Substitutions in an antibody Fv against UPF0201 protein Pcal_0593

The target was UPF0201 protein Pcal_0593 from Pyrobaculum calidifontis: MRVEAVVEVRLTEDKKKVLKALENVFTPVNIREEPSDVGVVLISTCDGHKCLEKLRGAIWRQGIQDAARSVISKGVVGEDTVIFSINKQAAYVGVVSFVTEPGESPLGPITFTVKTSNVRQFIDWLAPRTYRGKVYYEAPPPD

The starting Fv, numbered sequentially along its heavy (H:) and light (L:) chains, was: VH: QVQLQESGPGLVKPSQTLSLTCSFSGFFIPKYQPGIGWIRQPSGKGLEWLAYIKDDKDDKYNPSLKSRLTISKDTSKNQVSLKITSVTAADTAVYFCARHSTTTFDYWGQGTLVTVSS VL: DIQMTQSTSSLSASVGDRVTITCRASQRGRYAYAWYQQKPGKAVKLLIYYMKTAFSGVPSRFSGSGSGTDYTLTISSLQQEDFATYFCQQYNKDPFTFGQGTKLEIK

This is the structural model for those sequences.
């Protein structure tokens, strides 16, 4: 499983705050910067699932597994890729809020691209279905 | 494997309703499936997005055509239908269905030609 | 509505050439852009989405890039199977809109 997290830092934003937003939901192994026409772009990649444990933890603490599952499942591309986005400002205060409409986030979202041989197992691990507000099956993360 | 196939009438007279069906396979039940969208291409012209449908409450239409379009799904048959009312010659096009994720249209059908002619 | 303009409707090239196809958006976008390949009688194929992410199974010779309102598809070494029509698309704002297409022909 390979994960990429991408977030813009606009010229009007504080890079330290944007990095904090990312670190609240992701454990970056490395971060590189690329210039853009609106500032810089922070790009972090990891191999495996551990970099997403903070995101998973936040989804489960907020009790939004069913809502997250619905949004993330709609982000499947091809047979091996899932792409989804969260609000950067919410992430700064440790809250996961999914971006569901184009252009919804004026300063740009945090976007995750996950490549895995088992998209269903990934979704089940990150955002399992609940029954009466409880998780009854905890899938292992995909390799 | 994800596959989509359009079916339609081939020829439709002006003022009638055009009905199209997208049959799809290789992806899961509604809560796990990306949506289905419709795109058309008039001869020698570009692509025009018409509509998409995801789960029961997440359908969208091109605003310029919204009054004439209805998209619906039949999950028991793995089919999505599009209806276009009051057709004219301007509706002559190849019609594609495609799987719609939140980012893009990743798998497309081969398209079906519909000609509107008296 | 966001207009997507592909100013070149037709481009001639030879096998082995490096080819660049350009698309311009009427508004600045983020990464919500895609490139498609269309061949007569075949299903349209996604090549690039999220501005520069290659779709699975797309050969490494295809790449996407963009800056400001200009978006490009590059084919680093053209192959026989790459002669087709290429469309850009934005999905940053409803309605989704496509470029007019660029037909890549054998020189």
């Amino acid at each position: 499983m390979r994960v990429e997290a991408v977030v813009e830092v606009r010229l009007t934003e504080d890079k330290k705050k944007v990095l904090k937003a990312l670190e609240n939901v992701f454990t970056p192994v490395n971060i590189r910067e690329e210039p853009s026409d609106v500032g810089v772009v922070l790009i972090s990649t990891c191999d495996g699932h551990k970099c997403l444990e903070k995101l998973r933890g936040a989804i489960w603490r907020q009790g939004i597994q069913d809502a997250a599952r619905s949004v993330i499942s709609k982000g499947v591309v091809g047979e091996d890729t899932v792409i989804f986005s969260i609000n950067k400002q919410a992430a700064y205060v440790g809250v996961v809020s999914f971006v569901t409409e184009p252009g919804e986030s004026p300063l740009g979202p945090i976007t995750f691209t996950v490549k895995t041989s088992n998209v269903r197992q990934f979704i089940d691990w990150l955002a399992p279905r609940t029954y009466r507000g409880k998780v009854y099956y905890e899938a292992p993360p995909p390799d | 494997q994800v596959q989509l196939q359009e079916s339609g009438p081939g020829l439709v007279k002006p003022s009638q309703t055009l009905s199209l069906t997208c049959s799809f396979s290789g992806f899961f039940i509604p809560k796990y499936q990306p949506g289905i969208g419709w795109i058309r291409q008039p001869s020698g012209k570009g692509l025009e997005w018409l509509a998409y449908i995801k789960d029961d409450k997440d359908d969208k239409y091109n605003p310029s055509l919204k009054s004439r379009l209805t998209i619906s799904k039949d999950t028991s048959k793995n089919q999505v239908s599009l209806k276009i009312t009051s057709v004219t010659a301007a509706d002559t096009a190849v019609y594609f269905c495609a799987r719609h994720s939140t980012t893009t249209f990743d798998y497309w059908g081969q398209g079906t030609l519909v000609t509107v002619s008296s | 509505d966001i207009q997507m303009t592909q100013s070149t409707s037709s481009l001639s090239a030879s096998v082995g050439d490096r080819v660049t196809i350009t698309c311009r958006a009427s508004q600045r976008g983020r990464y919500a852009y895609a490139w498609y390949q269309q061949k007569p009688g075949k299903a349209v194929k996604l090549l690039i989405y999220y501005m520069k992410t290659a779709f699975s199974g797309v050969p490494s010779r295809f790449s996407g890039s963009g800056s400001g309102t200009d978006y490009t598809l590059t084919i680093s070494s053209l192959q026989q199977e790459d002669f087709a029509t290429y469309f850009c698309q934005q999905y940053n704002k409803d309605p989704f809109t496509f470029g007019q297409g660029t037909k890549l022909e054998i020189k």

None of these binders was made or assayed; their structures and binding effects alike were computed predictions.

1. The first variant combined H:Y32D/H:P34L/H:S101A/L:F96T. In the starting design, H:Tyr32 rested against target Arg69, while the other three residues only grazed the target. Predicted affinity fell sharply, and no reliable binding pose emerged. The loss could not be traced to any one substitution, and the starting design remained the incumbent.

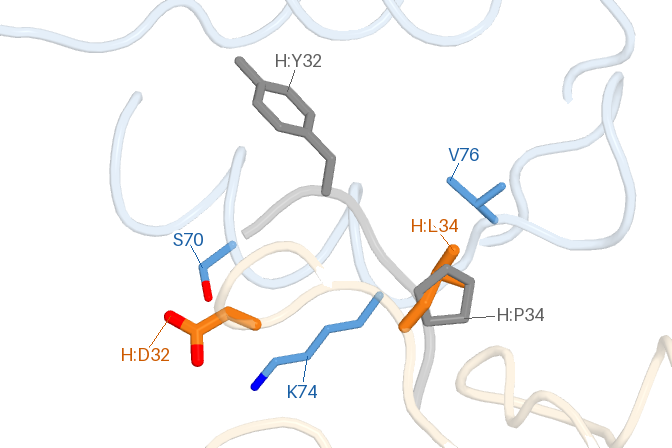
H:Y32D/H:P34L near target Ser70, Lys74 and Val76, with the old binder overlaid on the new pose (old side chains gray, new ones orange, target residues blue). The close-ups each come from a single predicted structure, whose polar contacts are dashed; the text follows the consensus of the predictions, so the two can differ.

2. H:Y32D/H:K54Y/H:D55S/H:D58K altered the same tyrosine and three residues around target Lys74: H:Lys54 lay against it, and H:Asp55 and H:Asp58 formed salt bridges with it. The set was predicted to weaken binding greatly, and the Fv could not be placed with confidence. Removing both acidic partners of a lysine, and making one of them positive, was a plausible cause.

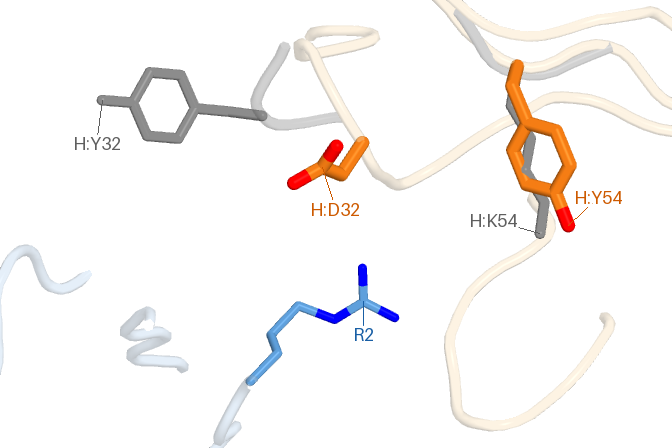
H:Y32D/H:K54Y with target Arg2, the old binder superimposed on the new pose.

3. In H:I29L/H:K54I/H:T103S, the original isoleucine had no steady contact, the lysine touched target Lys74, and the threonine touched target Ile83. Predicted binding was much reduced. H:Leu29 reached target Arg120 and H:Ile54 still met Lys74, but H:Ser103 had no lasting partner. The salt bridge from H:Lys60 to target Glu101 and a backbone hydrogen bond to target Gly103 also disappeared, so scattered losses may have outweighed the new packing.

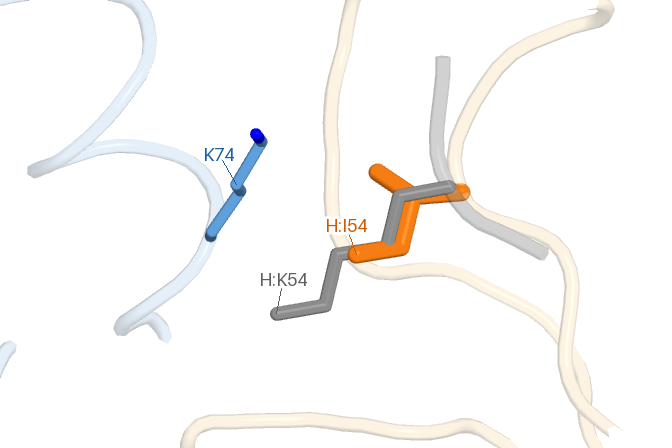
H:K54I beside target Lys74.

4. Next came H:F28M/H:D55E/H:D106Q/L:S56Y. H:Phe28 had brushed target Arg120, H:Asp55 had paired with Lys74, H:Asp106 had touched Val77 and hydrogen-bonded to the Gly78 backbone, and L:Ser56 had bonded to Asp80. The substitutions were predicted to destabilize the complex severely, leaving no trustworthy pose. Three short polar side chains had been lengthened together, which may have spoiled their bonding geometry.

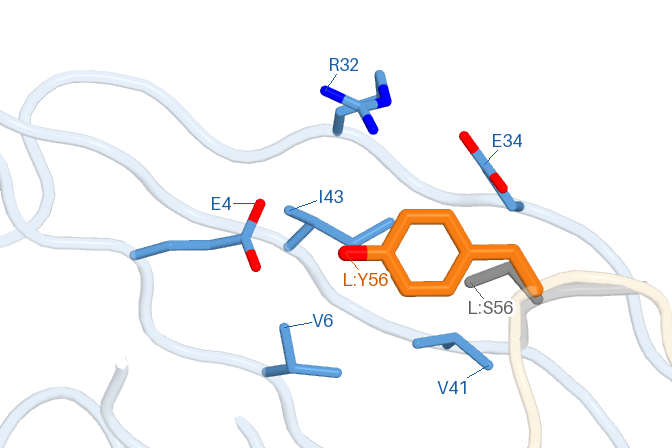
L:S56Y with target Glu4, Val6, Arg32 and Glu34, the old binder overlaid on the new pose.

5. H:K31Q/H:Y32S/H:D106V/L:R28V replaced a lysine with no steady contact, the tyrosine on target Arg69, the aspartate bonded to target Gly78, and an arginine that lay along target Asp37 and Val38, bridging to the former. Predicted affinity dropped steeply, and the pose was uncertain. Valine can supply neither a side-chain hydrogen bond nor a salt bridge, a possible cost at both positions that received it.

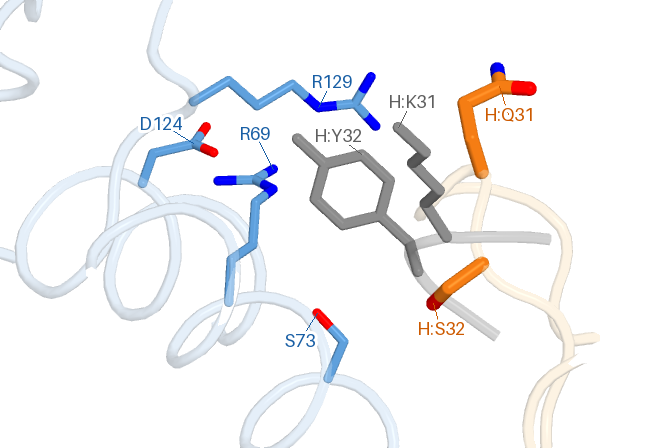
H:Y32S/H:K31Q with target Arg69, Ser73, Asp124 and Arg129.

6. H:F28W/H:D55E/H:T102D/L:R28H revisited the residues facing target Arg120, Lys74 and Asp37, and added H:Thr102, which held Lys74 through packing and a backbone-to-backbone hydrogen bond. This variant was predicted to weaken binding greatly. H:Trp28 spread over target Val119, Arg120 and Ile123, and H:Glu55 kept the salt bridge. However, H:Asp102 retained only the backbone bond, and the bridges to target Asp37 and Glu101 were lost. Extra hydrophobic contact apparently did not compensate.

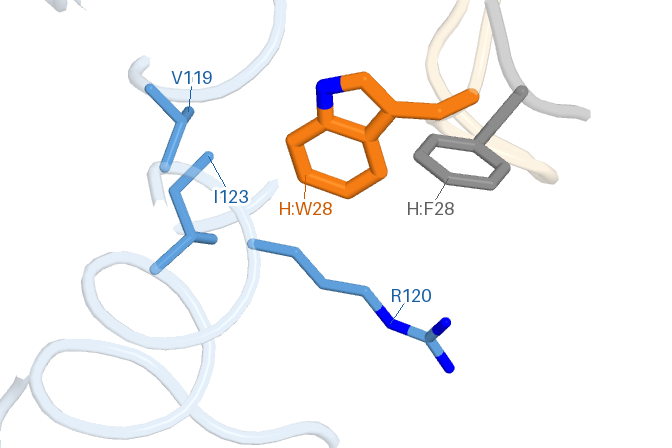
H:F28W with target Val119, Arg120 and Ile123.

7. H:K54I/H:T102A/H:T104F/L:Y31R changed two residues on target Lys74, a threonine that scarcely reached target Val77, and a tyrosine on target Val41. Predicted affinity rose sharply, and this variant became the incumbent. H:Phe104 packed against Val77, while L:Arg31 lay on target Val6 and formed a salt bridge with Glu34. H:Ile54 still touched Lys74, H:Ala102 kept the backbone bond, and H:Ser101 gained a hydrogen bond to the backbone of target Val76. Better cover of a hydrophobic valine and a new charge pair probably helped, though neither was tested alone. H:K54I had also appeared in variant 3, showing how little a group's outcome says about each member.

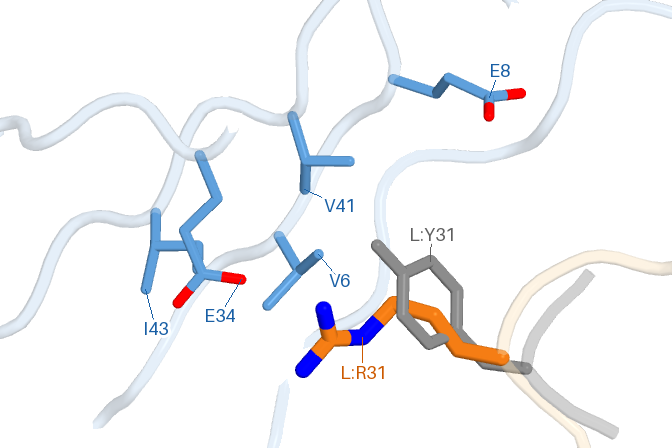
L:Y31R among target Val6, Glu8, Glu34, Val41 and Ile43.

8. On this new background, H:A102E/H:F104M/H:Y107Q/L:Y49L replaced the alanine bonded to target Lys74 and three aromatic residues resting on target Val77 or Gly78. Predicted binding was greatly reduced. H:Glu102 kept the backbone bond and added packing, and H:Met104 and L:Leu49 still touched Val77, but H:Gln107 lost Gly78. Broad rings may have covered this stretch better than their replacements did.

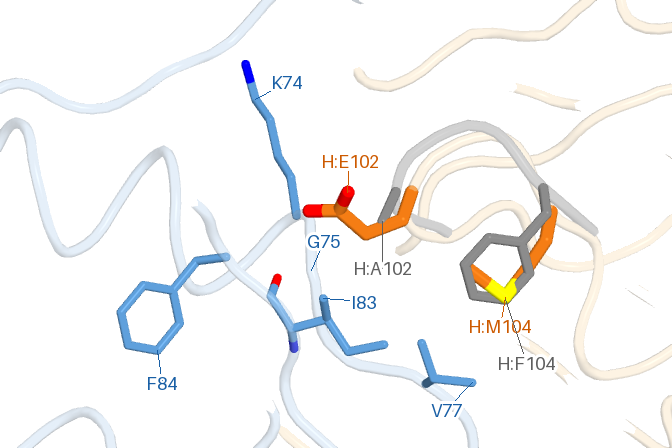
H:A102E/H:F104M with target Lys74, Gly75, Val77 and Ile83.

9. H:K60Q/H:R99L/H:S101F/L:Y50I involved four residues with polar links to the target: respectively, a salt bridge to Glu101 and hydrogen bonds to the Gly78 backbone, the Val76 backbone and Thr111. The tyrosine also covered target Val6 and Ile83. The combination was predicted to destabilize the complex severely. No dependable pose was found, perhaps because the replacements lacked the charge or bonding groups for those links.

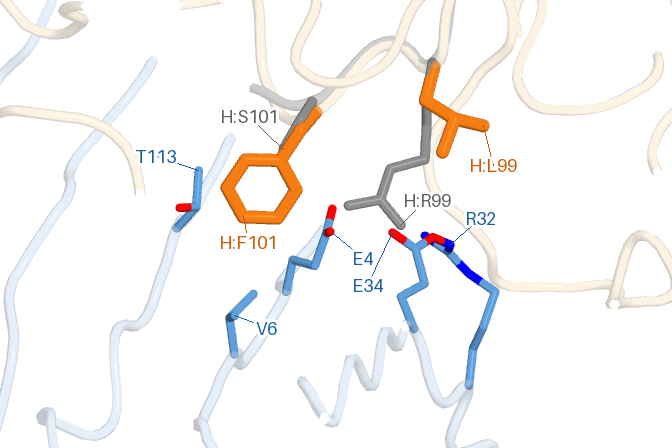
H:S101F/H:R99L with target Glu4, Val6, Arg32, Glu34 and Thr113, the old binder overlaid on the new pose.

10. Before H:P30D/H:Y32D/L:A54L, the proline touched target Arg120, the tyrosine lay across target Arg69, Ser70 and Ser73, and the alanine had no steady contact. Predicted affinity rose slightly, and all three substitutions were carried forward. H:Asp32 formed salt bridges with target Arg69 and Arg129, whereas H:Asp30 and L:Leu54 had no regular partners. Placing an acid by two arginines was the likeliest benefit, although it had not rescued variants 1 and 2, which carried different companion changes.

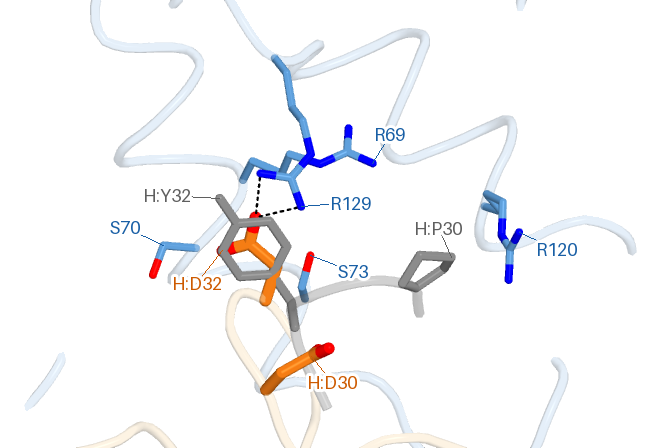
H:Y32D/H:P30D with target Arg69, Ser70, Ser73, Arg120 and Arg129.

11. Of the residues changed in H:I36F/H:D55S/H:K57R/H:S101A, the serine bonded to the backbone of target Val76, the aspartate now only skimmed Lys74, and the others had no steady contact. Predicted binding was slightly reduced, so the incumbent stayed. H:Ala101 exchanged the hydrogen bond for packing on target Val77, and the other new residues made no lasting contact. H:Asp32 lost both salt bridges, an indirect effect that might explain the decline.

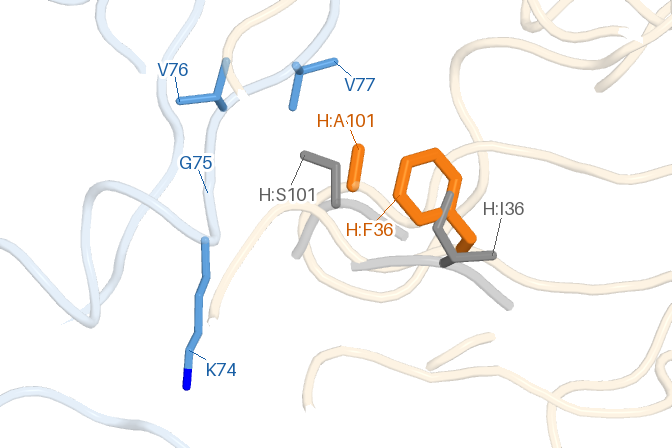
H:S101A/H:I36F with target Lys74, Gly75, Val76 and Val77.

12. H:S101A/L:R30S/L:F55L/L:N92Y joined the same serine substitution to three in the light chain. L:Arg30 had bonded to the target backbone at Ser105 and Pro106, close to the like-charged Arg10; L:Phe55 had covered Val77 and Gly78; and L:Asn92 had grazed Pro102 and Gly103. Predicted binding was essentially unchanged, and the incumbent was kept. L:Tyr92 packed against Pro102 and Gly103 with a backbone bond to the latter, L:Ser30 bonded to target Glu8, and L:Leu55 made only faint contact. Gains and losses seemed to cancel.

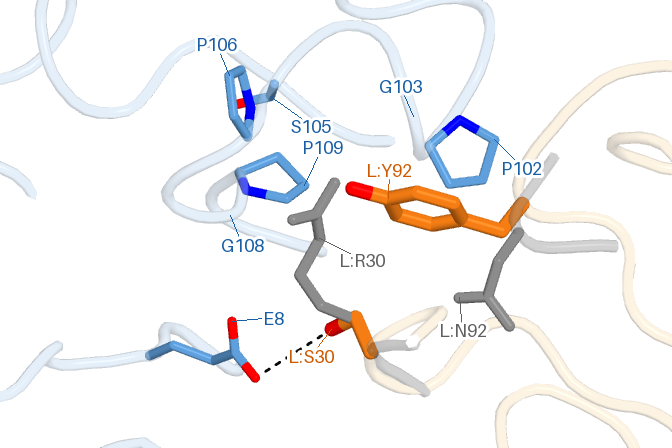
L:R30S/L:N92Y with target Glu8, Pro102, Gly103, Ser105 and Pro106.

13. H:Q33E/H:S101A/L:K52Y/L:F55L repeated two of those substitutions, also replacing a glutamine that brushed target Ser73 and Lys74 and a lysine paired with target Glu34. Predicted affinity fell steeply. H:Glu33 gained a salt bridge to target Arg120, but L:Tyr52 traded the Glu34 bridge for a hydrogen bond to Glu4, and L:Leu55 again made little contact. The contrast with variant 12 suggested that the lysine's charge mattered, without isolating it.

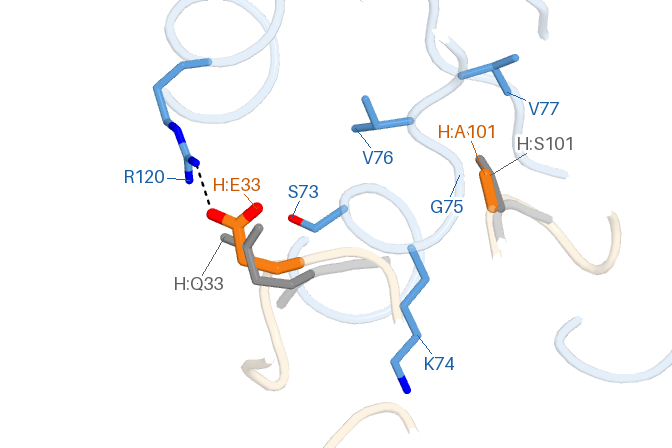
H:S101A/H:Q33E with target Ser73 through Val77 and Arg120.

14. H:D106Y/L:R31W/L:K52R changed the aspartate bonded to target Gly78 and both basic partners of target Glu34, of which L:Arg31 also touched Val6. These substitutions were predicted to weaken binding greatly, and no convincing pose remained. Although L:Arg52 preserved a positive charge, bulky rings at the other two positions may have disrupted polar contacts or crowded the interface.

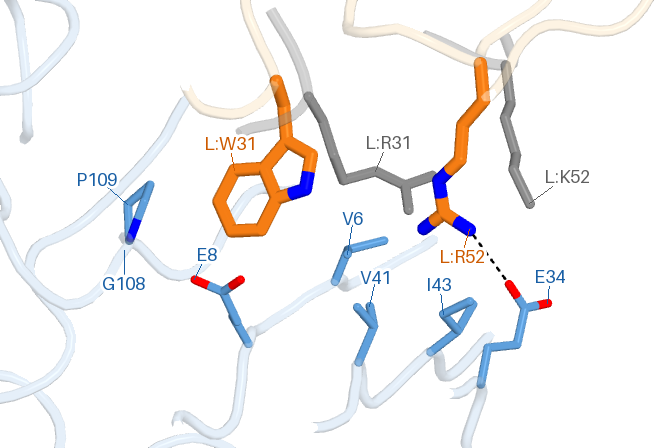
L:R31W/L:K52R with target Val6, Glu8, Glu34, Val41 and Ile43.

15. In H:K57E/H:S101A/L:A32Y/L:T53N, only the serine had held a steady contact, its hydrogen bond to target Val76. Predicted binding improved slightly, making this variant the incumbent. L:Tyr32 lay against target Pro102 and hydrogen-bonded to its backbone, and H:Thr103 also came to touch that proline. H:Ala101 and L:Asn53 made only glancing contacts, and H:Glu57 had no steady one. Aromatic rings pack well against proline, so the tyrosine was a plausible contributor. H:S101A had accompanied better, worse and unchanged outcomes, leaving its own effect unresolved.

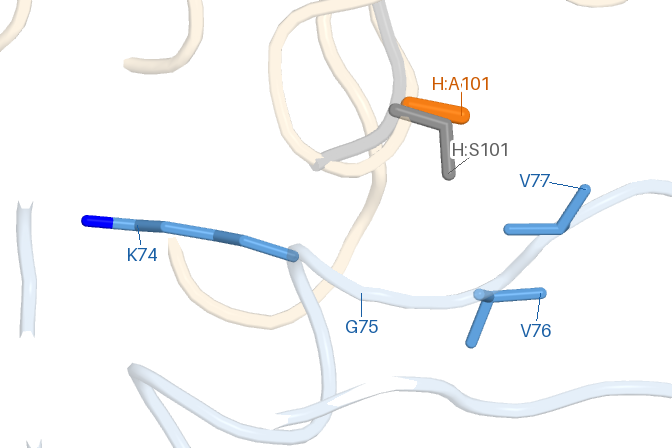
H:S101A beside target Lys74, Gly75, Val76 and Val77.

16. H:A102S/H:D106W/L:N53L/L:N92T replaced the residues bonded to the target backbone at Lys74 and Gly78, along with two asparagines in light contact near target Thr113 and Gly103. Predicted affinity fell, and the variant was set aside. H:Ser102 kept its backbone bond, H:Trp106 covered target Val77 and Gly78 and bonded to Val76, L:Leu53 touched Thr113, and L:Thr92 bonded to Gly103. Yet H:Arg99 and H:Tyr107 both lost Gly78, and H:Thr103 lost Pro102. The tryptophan may have made its contacts by displacing its neighbours.

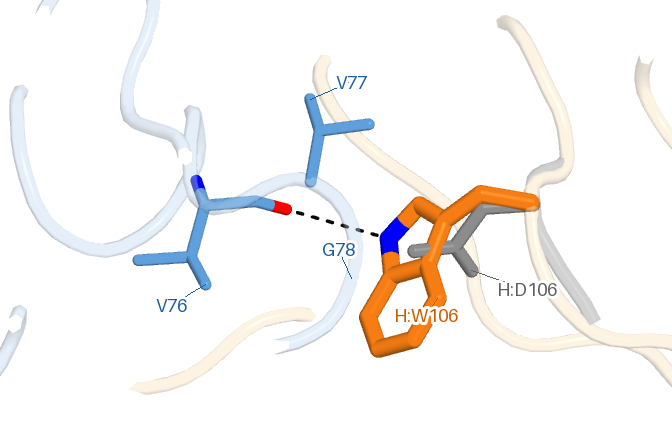
H:D106W with target Val76, Val77 and Gly78.

The best design overall was variant 15, which accumulated H:P30D/H:Y32D/H:K54I/H:K57E/H:S101A/H:T102A/H:T104F and L:Y31R/L:A32Y/L:T53N/L:A54L. Its interface was modelled with confidence, and its predicted binding was greatly improved over the start.

Its sequence was: VH: QVQLQESGPGLVKPSQTLSLTCSFSGFFIDKDQPGIGWIRQPSGKGLEWLAYIIDDEDDKYNPSLKSRLTISKDTSKNQVSLKITSVTAADTAVYFCARHAATFFDYWGQGTLVTVSS VL: DIQMTQSTSSLSASVGDRVTITCRASQRGRRYYAWYQQKPGKAVKLLIYYMKNLFSGVPSRFSGSGSGTDYTLTISSLQQEDFATYFCQQYNKDPFTFGQGTKLEIK

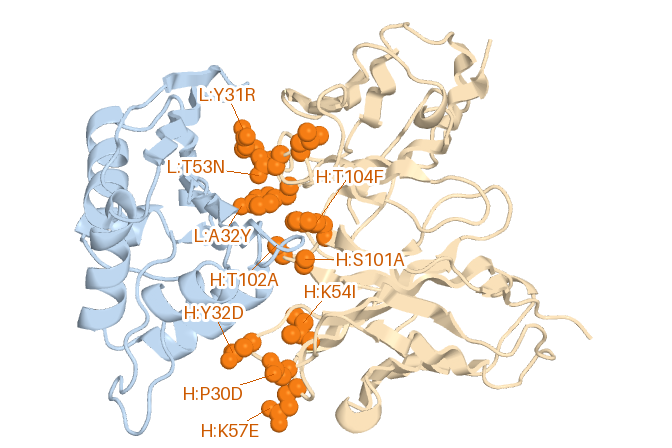
The final complex, with the target pale blue, the binder pale orange and side chains that differ from the start as orange spheres.

The predictions favored aromatic cover over target Val77 and Gly78, supplied by H:Phe104, H:Tyr107, L:Tyr49 and L:Phe55, with H:Arg99 and H:Asp106 bonding to the Gly78 backbone. Tyrosines also suited sites offering both packing and a hydrogen bond: L:Tyr32 at target Pro102, and L:Tyr50 at target Val6, Ile83 and Thr111. The long side chain of L:Arg31 added packing on Val6, while the small H:Ala102 sufficed for a backbone bond to target Lys74.

Around these contacts, the predictions favored complementary charges: H:Asp32 for target Arg69 and Arg129, H:Asp58 for Lys74, H:Lys60 for Glu101, L:Lys52 for Glu34, and L:Arg28 for Glu8 and Asp37. Because substitutions always came in groups, these assignments remained inferences. The combinations to avoid, by prediction, were those that stripped such charge pairs, replaced H:Asp106, put an acid at heavy-chain position 102, or removed several rings around target Val77 and Gly78, even when they added contacts elsewhere.